# An antibody against the helical face of a DUF1858 protein

The surface to picture is a mostly helical patch, edged by loops, on a DUF1858 domain-containing protein from Eubacteriales. It offered an antibody Fv a mix of tyrosines, leucines, methionine, polar side chains and positively charged arginines.

The target: MKTLRMNQTVYEATEKYPELIHIIAGWGYPQIRNSYLRRLMGSRYTIGEAISQLDLDKSAIIESLKRNGFEIINDPKPKYKN

The starting antibody: VH: QVQLQESGPGLVKPSETLSLTCTVSGFSVSDHYWHWVRQAPGKGLEWLGVILNEETPGYNTPFTSRLTISVDTSKNQFSLKLSSVTAADTAVYYCARDYDFAFDHWGQGTLVTVSS VL: EIVLTQSPDFQSVTPKEKVTITCRASQSVLAPPHWYQQKPDQSPKLLIKHTSELHSGIPSRFSGSGSGTDFTLTINSLEAEDAATYYCQQLMSFPLTFGQGTKLEIK

Computed backbone of the complex, before any changes:
């Protein structure tokens, strides 16, 4: 079972599951295939932040990830403080 | 202390290849991403490309057919070659260190003039 | 390509006054932009990284803010040595791009 968290960084996720590079490119950021931009994205942004900034439908993204063999772990957590 | 120094010919003829080297001291060229940026006289900054070691460089799109960026770890240098130059390639060329995705150290810059 | 449009292109300013420079991206950016200062005949110098993080050794009169498409560099109580051209930079996608620059000079 492949598992992801919304507060997991993009870099952590794509290092653990390289197939995510292709999937995330399909979300509208194809340049994630470049290692420089992927390290930048992954060192500074979570999966949840990327979905929000790209104005993606969170439910649709979760279903897409599920179809690709991922389980989204939704632990109860405090809201982020800005 | 990190120092970056650009070197190469200051005058290049049209249609020939512009070739520059950035010599790095204070750090290993293998430890960071490195960038080339240029500035035409009186104009703004134009990013040319980035490299880390033997990885495939990232290039500014109009330059992909003419630009090669490479690293020489034995000399602690990285280099730029720009083929088929025209007067539009006249600029000050800077090398820069990438640290935490910001260009925190720049060379002093070298003017390359493309002229007959 | 993400285009960064700075405003103003040029401003003549009085010392001790507050100066605001804006940078507008042609699309929303996830990677926080950086700000550089370039004095005549010098290399660019990093001022602000990641929208609001003051780089080491930069005076606290410099600050940055913004999100999405709109970003601002603020110089609070301008000093004479702040006369320079200022550039914002995006790193969301290749090519990495800079704004066209904002030149400040002292009245």
């Amino acid at each position: 079972m492949k598992t992801l968290r919304m507060n997991q960084t993009v870099y952590e996720a794509t290092e653990k599951y390289p197939e995510l590079i292709h999937i995330i490119a399909g979300w509208g950021y194809p340049q994630i295939r470049n290692s420089y931009l992927r390290r930048l994205m992954g060192s500074r942004y979570t999966i949840g932040e990327a979905i929000s900034q790209l104005d993606l439908d969170k439910s649709a993204i979760i279903e897409s990830l599920k179809r690709n063999g991922f389980e989204i772990i939704n632990d109860p957590k405090p809201k982020y403080k800005n | 202390q990190v120092q970056l120094q650009e070197s190469g010919p200051g005058l290049v003829k049209p249609s020939e290849t512009l070739s520059l080297t950035c010599t790095v001291s204070g750090f290993s060229v293998s430890d960071h991403y490195w960038h080339w940026v240029r500035q035409a006289p009186g104009k703004g900054l134009e990013w040319l490309g980035v490299i880390l070691n033997e990885e495939t460089p990232g290039y500014n799109t109009p330059f992909t057919s003419r630009l090669t960026i490479s690293v020489d770890t034995s000399k602690n240098q990285f280099s730029l070659k720009l083929s088929s130059v025209t007067a539009a390639d006249t600029a000050v060329y800077y090398c820069a260190r990438d640290y935490d995705f910001a260009f925190d150290h720049w060379g002093q810059g070298t003017l390359v003039t493309v002229s007959s | 390509e993400i285009v960064l449009t700075q405003s103003p292109d040029f401003q003549s300013v009085t010392p001790k006054e507050k100066v605001t420079i804006t940078c507008r991206a042609s699309q929303s950016v996830l990677a926080p932009p950086h700000w550089y200062q370039q004095k005549p005949d010098q290399s660019p110098k990093l001022l602000i990284k990641h929208t609001s993080e003051l780089h080491s050794g930069i005076p606290s009169r410099f600050s940055g803010s913004g999100s999405g498409t709109d970003f601002t560099l603020t110089i609070n109580s301008l000093e004479a040595e702040d006369a320079a051209t200022y550039y914002c930079q995006q790193l969301m996608s290749f090519p990495l791009t800079f704004g066209q620059g904002t030149k400040l000079e002292i009245k």

Every structure and every change in binding here was computed, and none was measured. Antibody residues carry HC or LC for heavy or light chain, and all others belong to the target. Numbering is sequential along each chain. Each step was made on, and compared with, the best design so far, which we will call the template.

## Around target Tyr36

Step 1 was HC His35→Leu + LC Phe94→His. The histidine had rested against Tyr36, while the phenylalanine had touched Asn34, Tyr36 and Leu37 and made a backbone hydrogen bond to Gln31. When these mutations entered the template, predicted binding declined. HC Leu35 found no steady partner, LC His94 touched only Gln31, and the antibody shifted on the target. Losing support on two sides of Tyr36 was a likely cause.

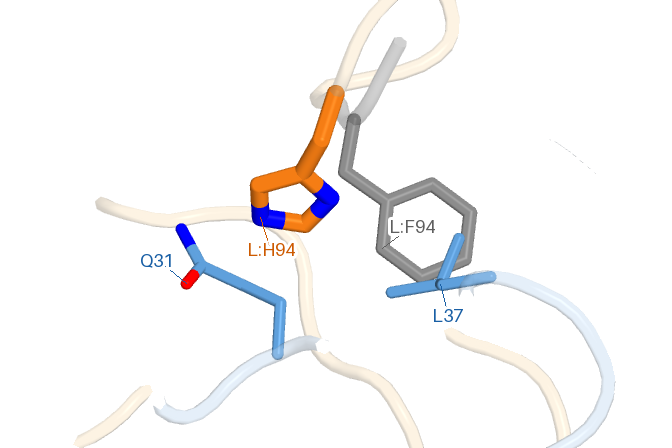
LC Phe94→His near target Gln31 and Leu37, with the old binder laid onto the new pose, the old side chain gray, the new orange and target residues blue. The close-ups each come from a single predicted structure, whose polar contacts are dashed; a bond that most other predictions lack is treated as absent in the text.

Step 2 paired HC Tyr33→Leu + HC Asp100→Gly. The tyrosine had lain against Tyr36 and Arg39, and the aspartate had formed a salt bridge with Arg44. Predicted affinity worsened greatly. The variant could not be placed reliably on the target, perhaps because an aromatic surface and a charge pair had gone together.

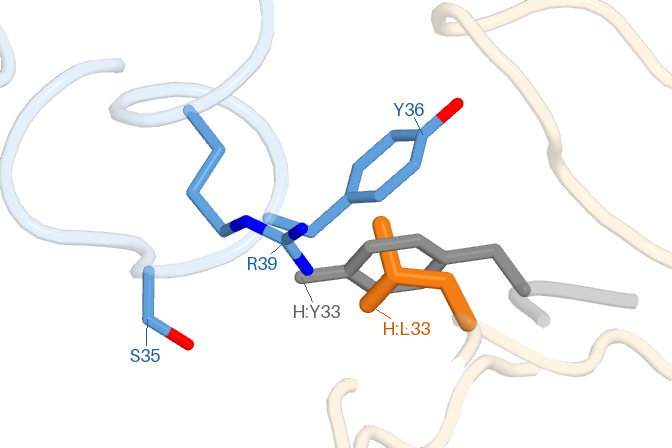
HC Tyr33→Leu beside target Ser35, Tyr36 and Arg39.

Step 3 was HC Glu55→Asp + LC Leu96→Tyr. The glutamate had hydrogen-bonded to Ser35, and the leucine had grazed Tyr36 and Leu37. With this pair, the modelled antibody held the target far less firmly. No dependable bound structure emerged. The shorter acid may have fallen short of Ser35, or the tyrosine may have crowded the interface.

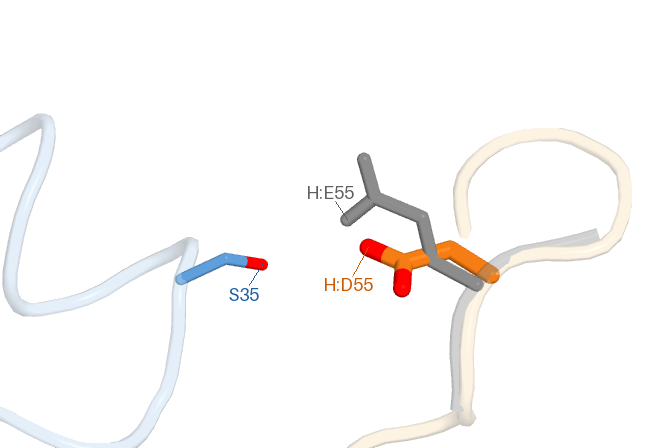
HC Glu55→Asp near target Ser35, with the variant laid onto the template's pose.

In step 4, HC Asp98→Lys + LC Leu91→Val replaced an aspartate that touched and hydrogen-bonded to Tyr36, and a leucine that brushed Tyr36, Leu37 and Leu40. The prediction was for much weaker binding than the template's. The geometry of the complex was uncertain, but lysine is long and cannot accept a hydrogen bond as aspartate does, so it plausibly made a poor partner for Tyr36.

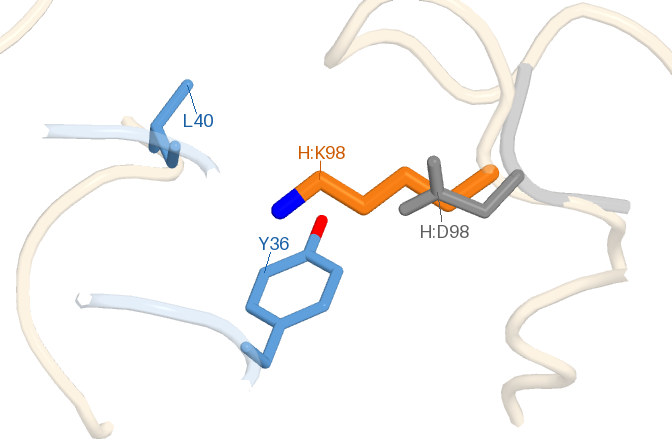
HC Asp98→Lys near target Tyr36 and Leu40, with the variant laid onto the template's pose.

## From target Arg39 to Tyr45

Step 5 was HC Tyr33→Phe + LC Leu30→Ile. The tyrosine had met Tyr36 and Arg39; the leucine had met Met41, Tyr45 and Gln53, with a backbone hydrogen bond to Tyr45. After these mutations, the antibody was expected to bind about as before. Both replacements kept those contacts, probably because each resembled the original, although LC Ala31 lost Leu40. The template stayed as it was.

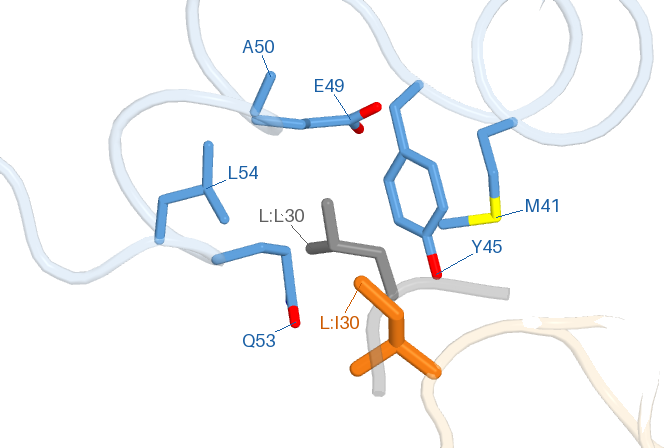
LC Leu30→Ile among target Met41, Tyr45 and Gln53.

Step 6 brought LC Pro32→Phe + LC His50→Glu. The proline had scarcely reached Tyr45, and the histidine had leaned on Arg44 and hydrogen-bonded to it. When the pair was introduced, predicted binding improved. The new ring lay against Leu40, Arg44 and Tyr45, and the glutamate formed a salt bridge with Arg44. HC Asp100 added a backbone hydrogen bond to that arginine, while LC Leu30 lost its bond to Tyr45 and LC Ala31 lost Leu40. Broader nonpolar contact and a complementary charge could each have helped. Both mutations were carried forward.

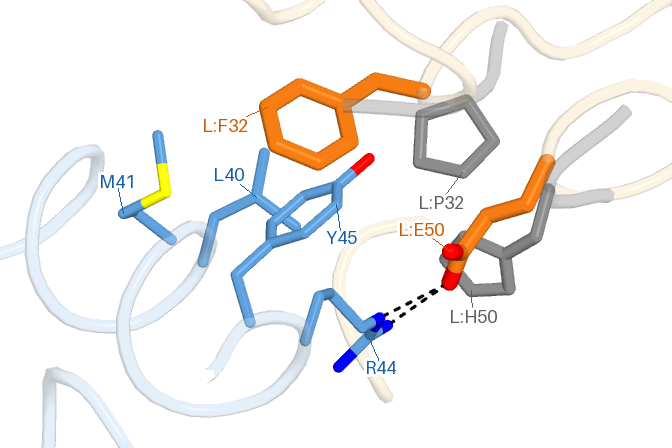
LC Pro32→Phe + LC His50→Glu with target Leu40, Met41, Arg44 and Tyr45.

Step 7, HC Phe101→Thr + LC Phe94→Lys, exchanged two rings. The first had covered Tyr36, Arg39 and Leu40, the second Asn34, Tyr36 and Leu37. Computed affinity fell steeply. There was no trustworthy pose to inspect, but a small polar residue and a charged one were presumably poor substitutes for the aromatic walls around Tyr36.

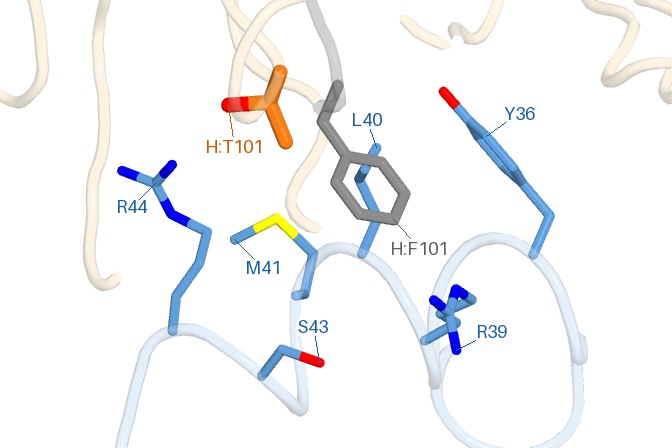
HC Phe101→Thr facing target Tyr36, Arg39 and Leu40.

Step 8 was HC Tyr33→Ile + HC Asp100→Lys. In this template the tyrosine touched Tyr36 and Arg39 and hydrogen-bonded to the latter, while the aspartate held Arg44 by a salt bridge and a backbone hydrogen bond. With these mutations, the antibody was predicted to hold the target less firmly. The isoleucine kept only Tyr36, and the lysine only the backbone bond. New packing elsewhere apparently could not offset losing Arg39 and putting a positive charge near Arg44.

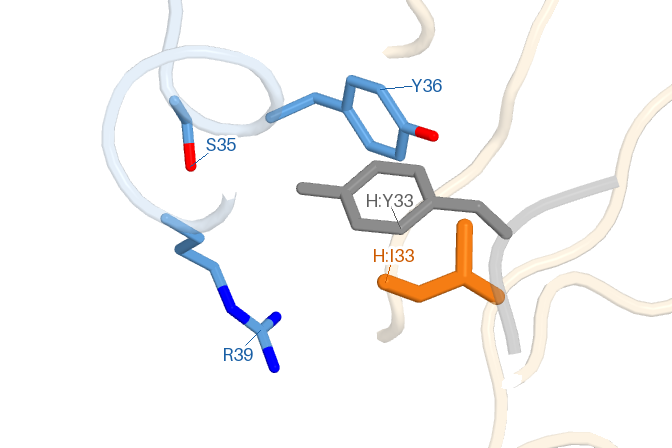
HC Tyr33→Ile beside target Ser35, Tyr36 and Arg39.

Step 9 changed one residue, LC Leu30→Ala, where the leucine had rested on Tyr45 and Gln53. The prediction was essentially unchanged from the template, which was kept. Alanine only skimmed those two residues, suggesting that the leucine's contacts had contributed little. A visible contact, in other words, need not be an important one.

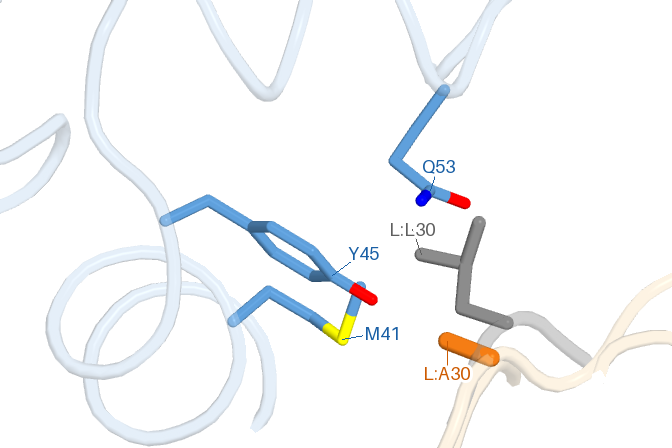
LC Leu30→Ala near target Met41, Tyr45 and Gln53.

Step 10 combined HC Tyr33→Leu + HC Phe101→Trp. Both old rings had contacted Tyr36 and Arg39, and the phenylalanine also reached Leu40. After the exchange, the antibody was expected to bind far more loosely. No convincing complex was found. Tryptophan may have been too bulky, but HC Leu33 had also been part of the large loss in step 2, so either could have been responsible.

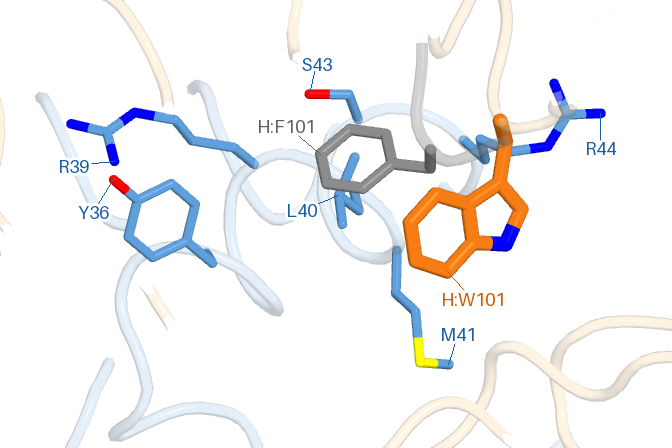
HC Phe101→Trp facing target Tyr36, Arg39 and Leu40.

Step 11 was HC Phe101→Gly + HC Phe103→Glu. The first ring had spanned Tyr36, Arg39 and Leu40, whereas the second only brushed Tyr36. When these went into the template, predicted binding declined. Glycine hardly touched Tyr36 and Leu40, and glutamate had no lasting contact. LC Phe32 also came away from Leu40 and Tyr45, so the heavy-chain rings may have supported neighbouring contacts as well as their own.

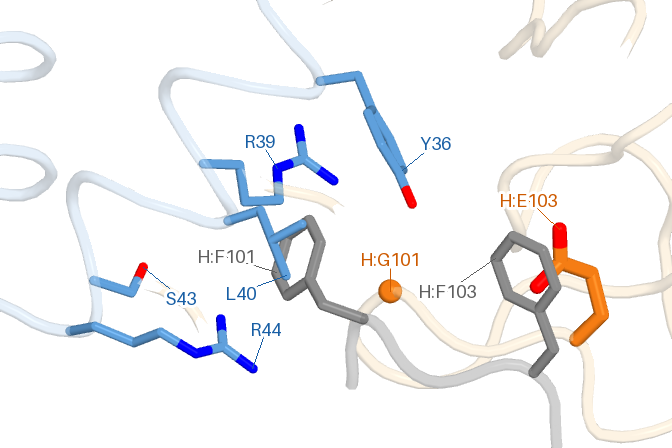
HC Phe101→Gly + HC Phe103→Glu with target Tyr36, Arg39, Leu40 and Arg44.

## The loop edges and the helix beside them

Step 12 was HC Gly58→Asp + LC Met92→Asn. The glycine had no steady target contact, and the methionine lay against Tyr29 with a backbone hydrogen bond to it. Predicted affinity improved. HC Asp58 hydrogen-bonded to Asn34, while LC Asn92 only grazed Tyr29, Gln31, Leu37 and Met41. LC Leu30 regained Met41 and its bond to Tyr45, but LC Phe32 lost its packing and LC Lys49 came near the like-charged Arg44. The bond to Asn34 was a plausible benefit amid these mixed changes, though neither mutation was tested alone. Both joined the template.

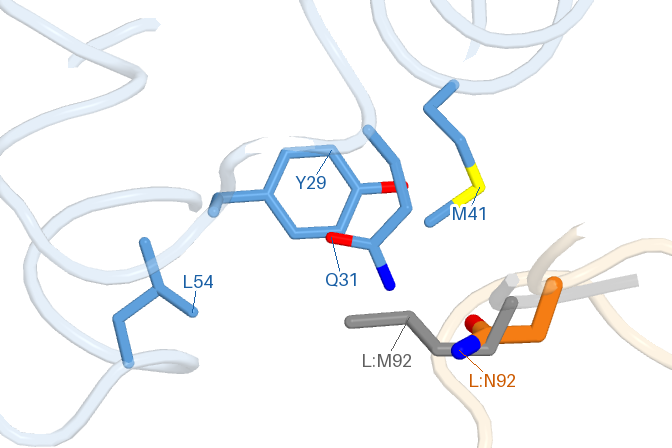
LC Met92→Asn near target Tyr29, Gln31 and Met41.

Step 13, HC Asp100→Glu + LC Leu91→Ile, altered the aspartate bonded to Arg44 and a leucine that now rested on Leu40. With this pair, the modelled antibody held the target far less firmly. Isoleucine still met Leu40, but glutamate lost both the salt bridge and the backbone hydrogen bond. Its charge was the same, which suggested that side-chain length mattered here, although the isoleucine may have contributed.

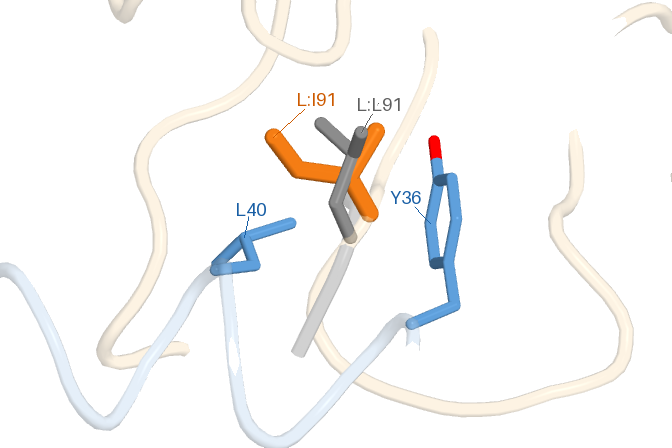
LC Leu91→Ile beside target Tyr36 and Leu40.

Step 14 was LC Leu30→Val + LC Phe94→Asn. The leucine had touched Tyr29, Met41, Tyr45 and Gln53, with its backbone bond to Tyr45, and the phenylalanine had covered Asn34, Tyr36 and Leu37. The prediction was for greatly weakened binding. Both replacements made only glancing contacts. Since alanine had been tolerated at LC position 30 in an earlier template, the missing ring was the likelier cause.

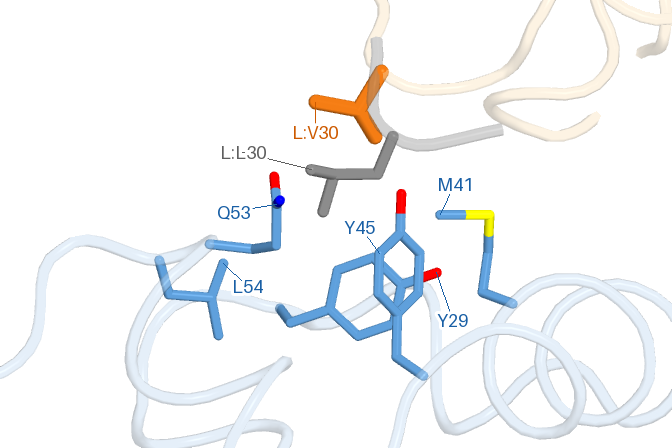
LC Leu30→Val among target Tyr29, Met41, Tyr45 and Gln53.

Step 15 joined HC Asp98→Lys + LC Leu30→Trp, replacing the hydrogen-bond partner of Tyr36 and that same leucine against Tyr29, Met41, Tyr45 and Gln53. Afterwards, the antibody was expected to bind much more loosely. Its position on the target could not be settled. The lysine, shared with step 4, was a natural suspect, though the large tryptophan could not be cleared.

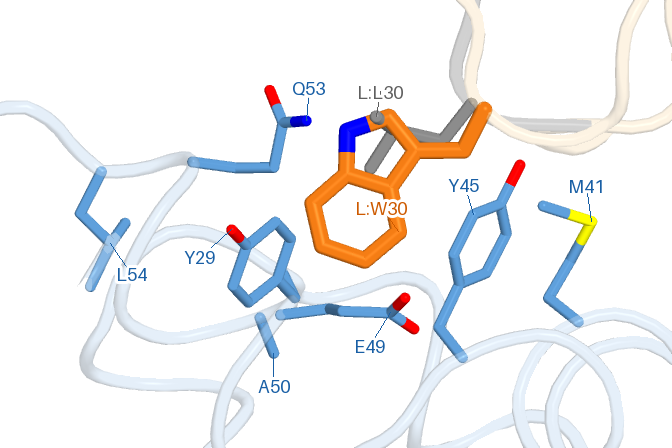
LC Leu30→Trp among target Tyr29, Met41, Tyr45 and Gln53.

## Around target Leu40 and Arg44

Step 16 was LC Pro33→Leu, at a residue in the first light-chain binding loop with no steady target contact. When it was introduced, predicted binding improved. The leucine made no steady contact either, so direct interactions did not explain the result. Its neighbour LC Phe32, however, settled against Leu40, Met41 and Arg44, while LC Leu30 and LC Ser93 gave up some contacts. Removing proline's backbone restriction may have let the loop seat that ring better. The mutation was carried forward.

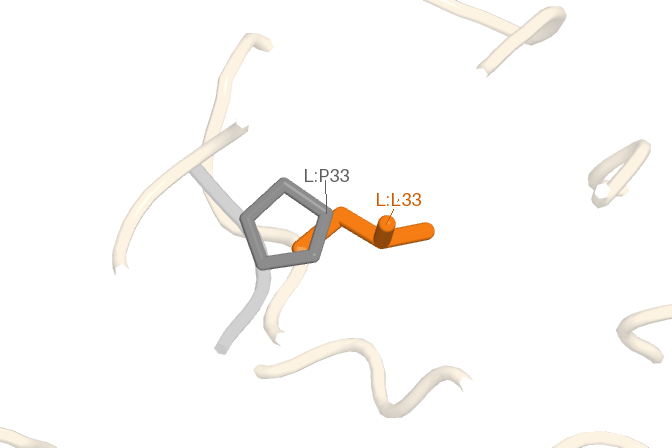
LC Pro33→Leu, with no target residue close enough to be drawn.

Step 17 was HC Tyr33→Ile + HC Phe101→Asp. Both rings had lain on Tyr36 and Arg39, with the tyrosine hydrogen-bonding to Arg39 and the phenylalanine also covering Leu40. Computed affinity worsened sharply. No reliable arrangement emerged, but removing two rings and placing a charge beside nonpolar Leu40 was probably costly.

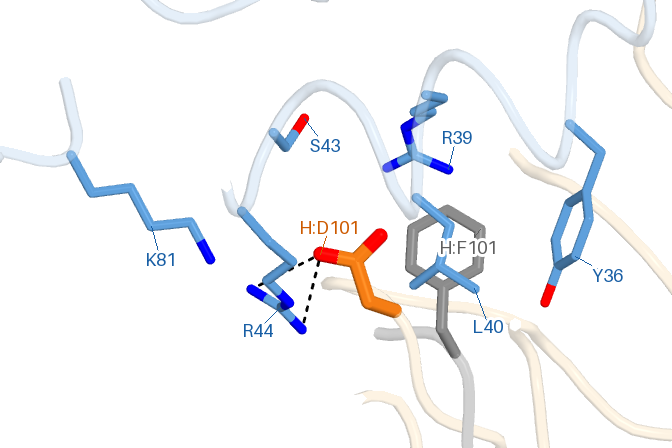
HC Phe101→Asp facing target Tyr36, Arg39, Leu40 and Arg44.

Step 18, HC Asp100→Leu + HC Phe101→Arg, replaced the acid paired with Arg44 and the ring over Tyr36, Arg39 and Leu40. With these mutations, the antibody was predicted to hold the target far less firmly. Leucine found no stable partner. The new arginine touched Leu40 and Arg44 and hydrogen-bonded to Ser43, but left Tyr36 and Arg39. That bond seemed a poor trade for the salt bridge and aromatic packing.

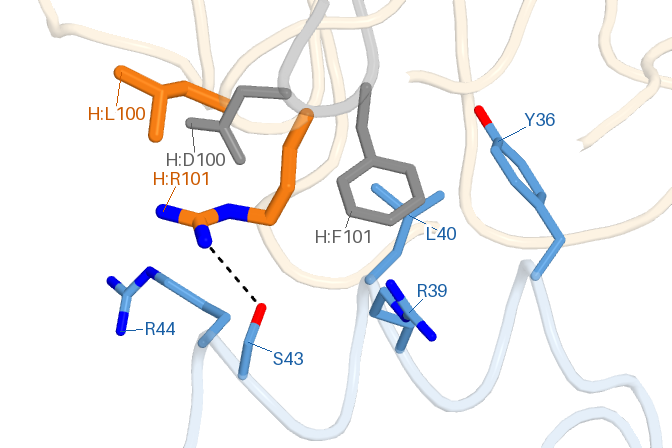
HC Asp100→Leu + HC Phe101→Arg with target Tyr36, Arg39, Leu40, Ser43 and Arg44.

## The whole interface

The best design in the series came from step 16, and its predicted binding ranked far above the start's. It carried HC Gly58→Asp + LC Pro32→Phe + LC Pro33→Leu + LC His50→Glu + LC Met92→Asn.

Its sequence: VH: QVQLQESGPGLVKPSETLSLTCTVSGFSVSDHYWHWVRQAPGKGLEWLGVILNEETPDYNTPFTSRLTISVDTSKNQFSLKLSSVTAADTAVYYCARDYDFAFDHWGQGTLVTVSS VL: EIVLTQSPDFQSVTPKEKVTITCRASQSVLAFLHWYQQKPDQSPKLLIKETSELHSGIPSRFSGSGSGTDFTLTINSLEAEDAATYYCQQLNSFPLTFGQGTKLEIK

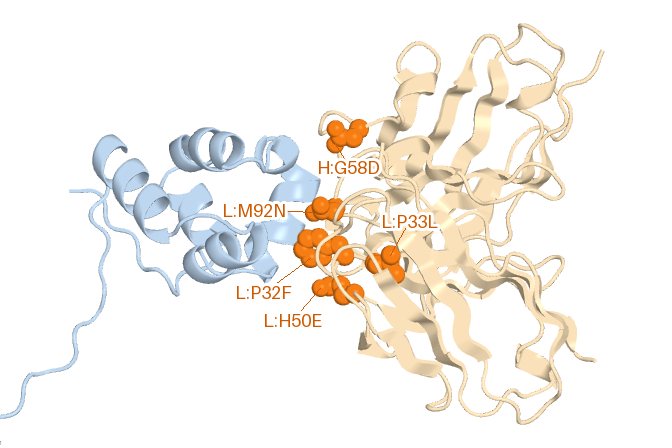
The whole final complex, with the target pale blue, the antibody pale orange and side chains that differ from the start as orange spheres.

So what did this target want? The predictions favored enclosing Tyr36 with rings at HC positions 33, 35 and 101 and LC position 94, with HC Asp98 supplying a hydrogen bond. At Arg44 they favored acids, namely the short HC Asp100 and LC Glu50. They also favored LC Phe32 over Leu40, Met41, Arg44 and Tyr45, with leucine rather than proline next to it at LC position 33. Along the loop edge, the preferred design offered polar partners, HC Asp58 for Asn34 and LC Asn92 for Tyr29 and Gln31.

LC position 30 tolerated isoleucine or alanine, and HC position 33 tolerated phenylalanine. Most mutations came in pairs, so individual preferences remained inferences. With that caution, the predictions argued against stripping the rings around Tyr36, lengthening or removing the acid at HC position 100, and placing positive charge at HC positions 98, 100 or 101.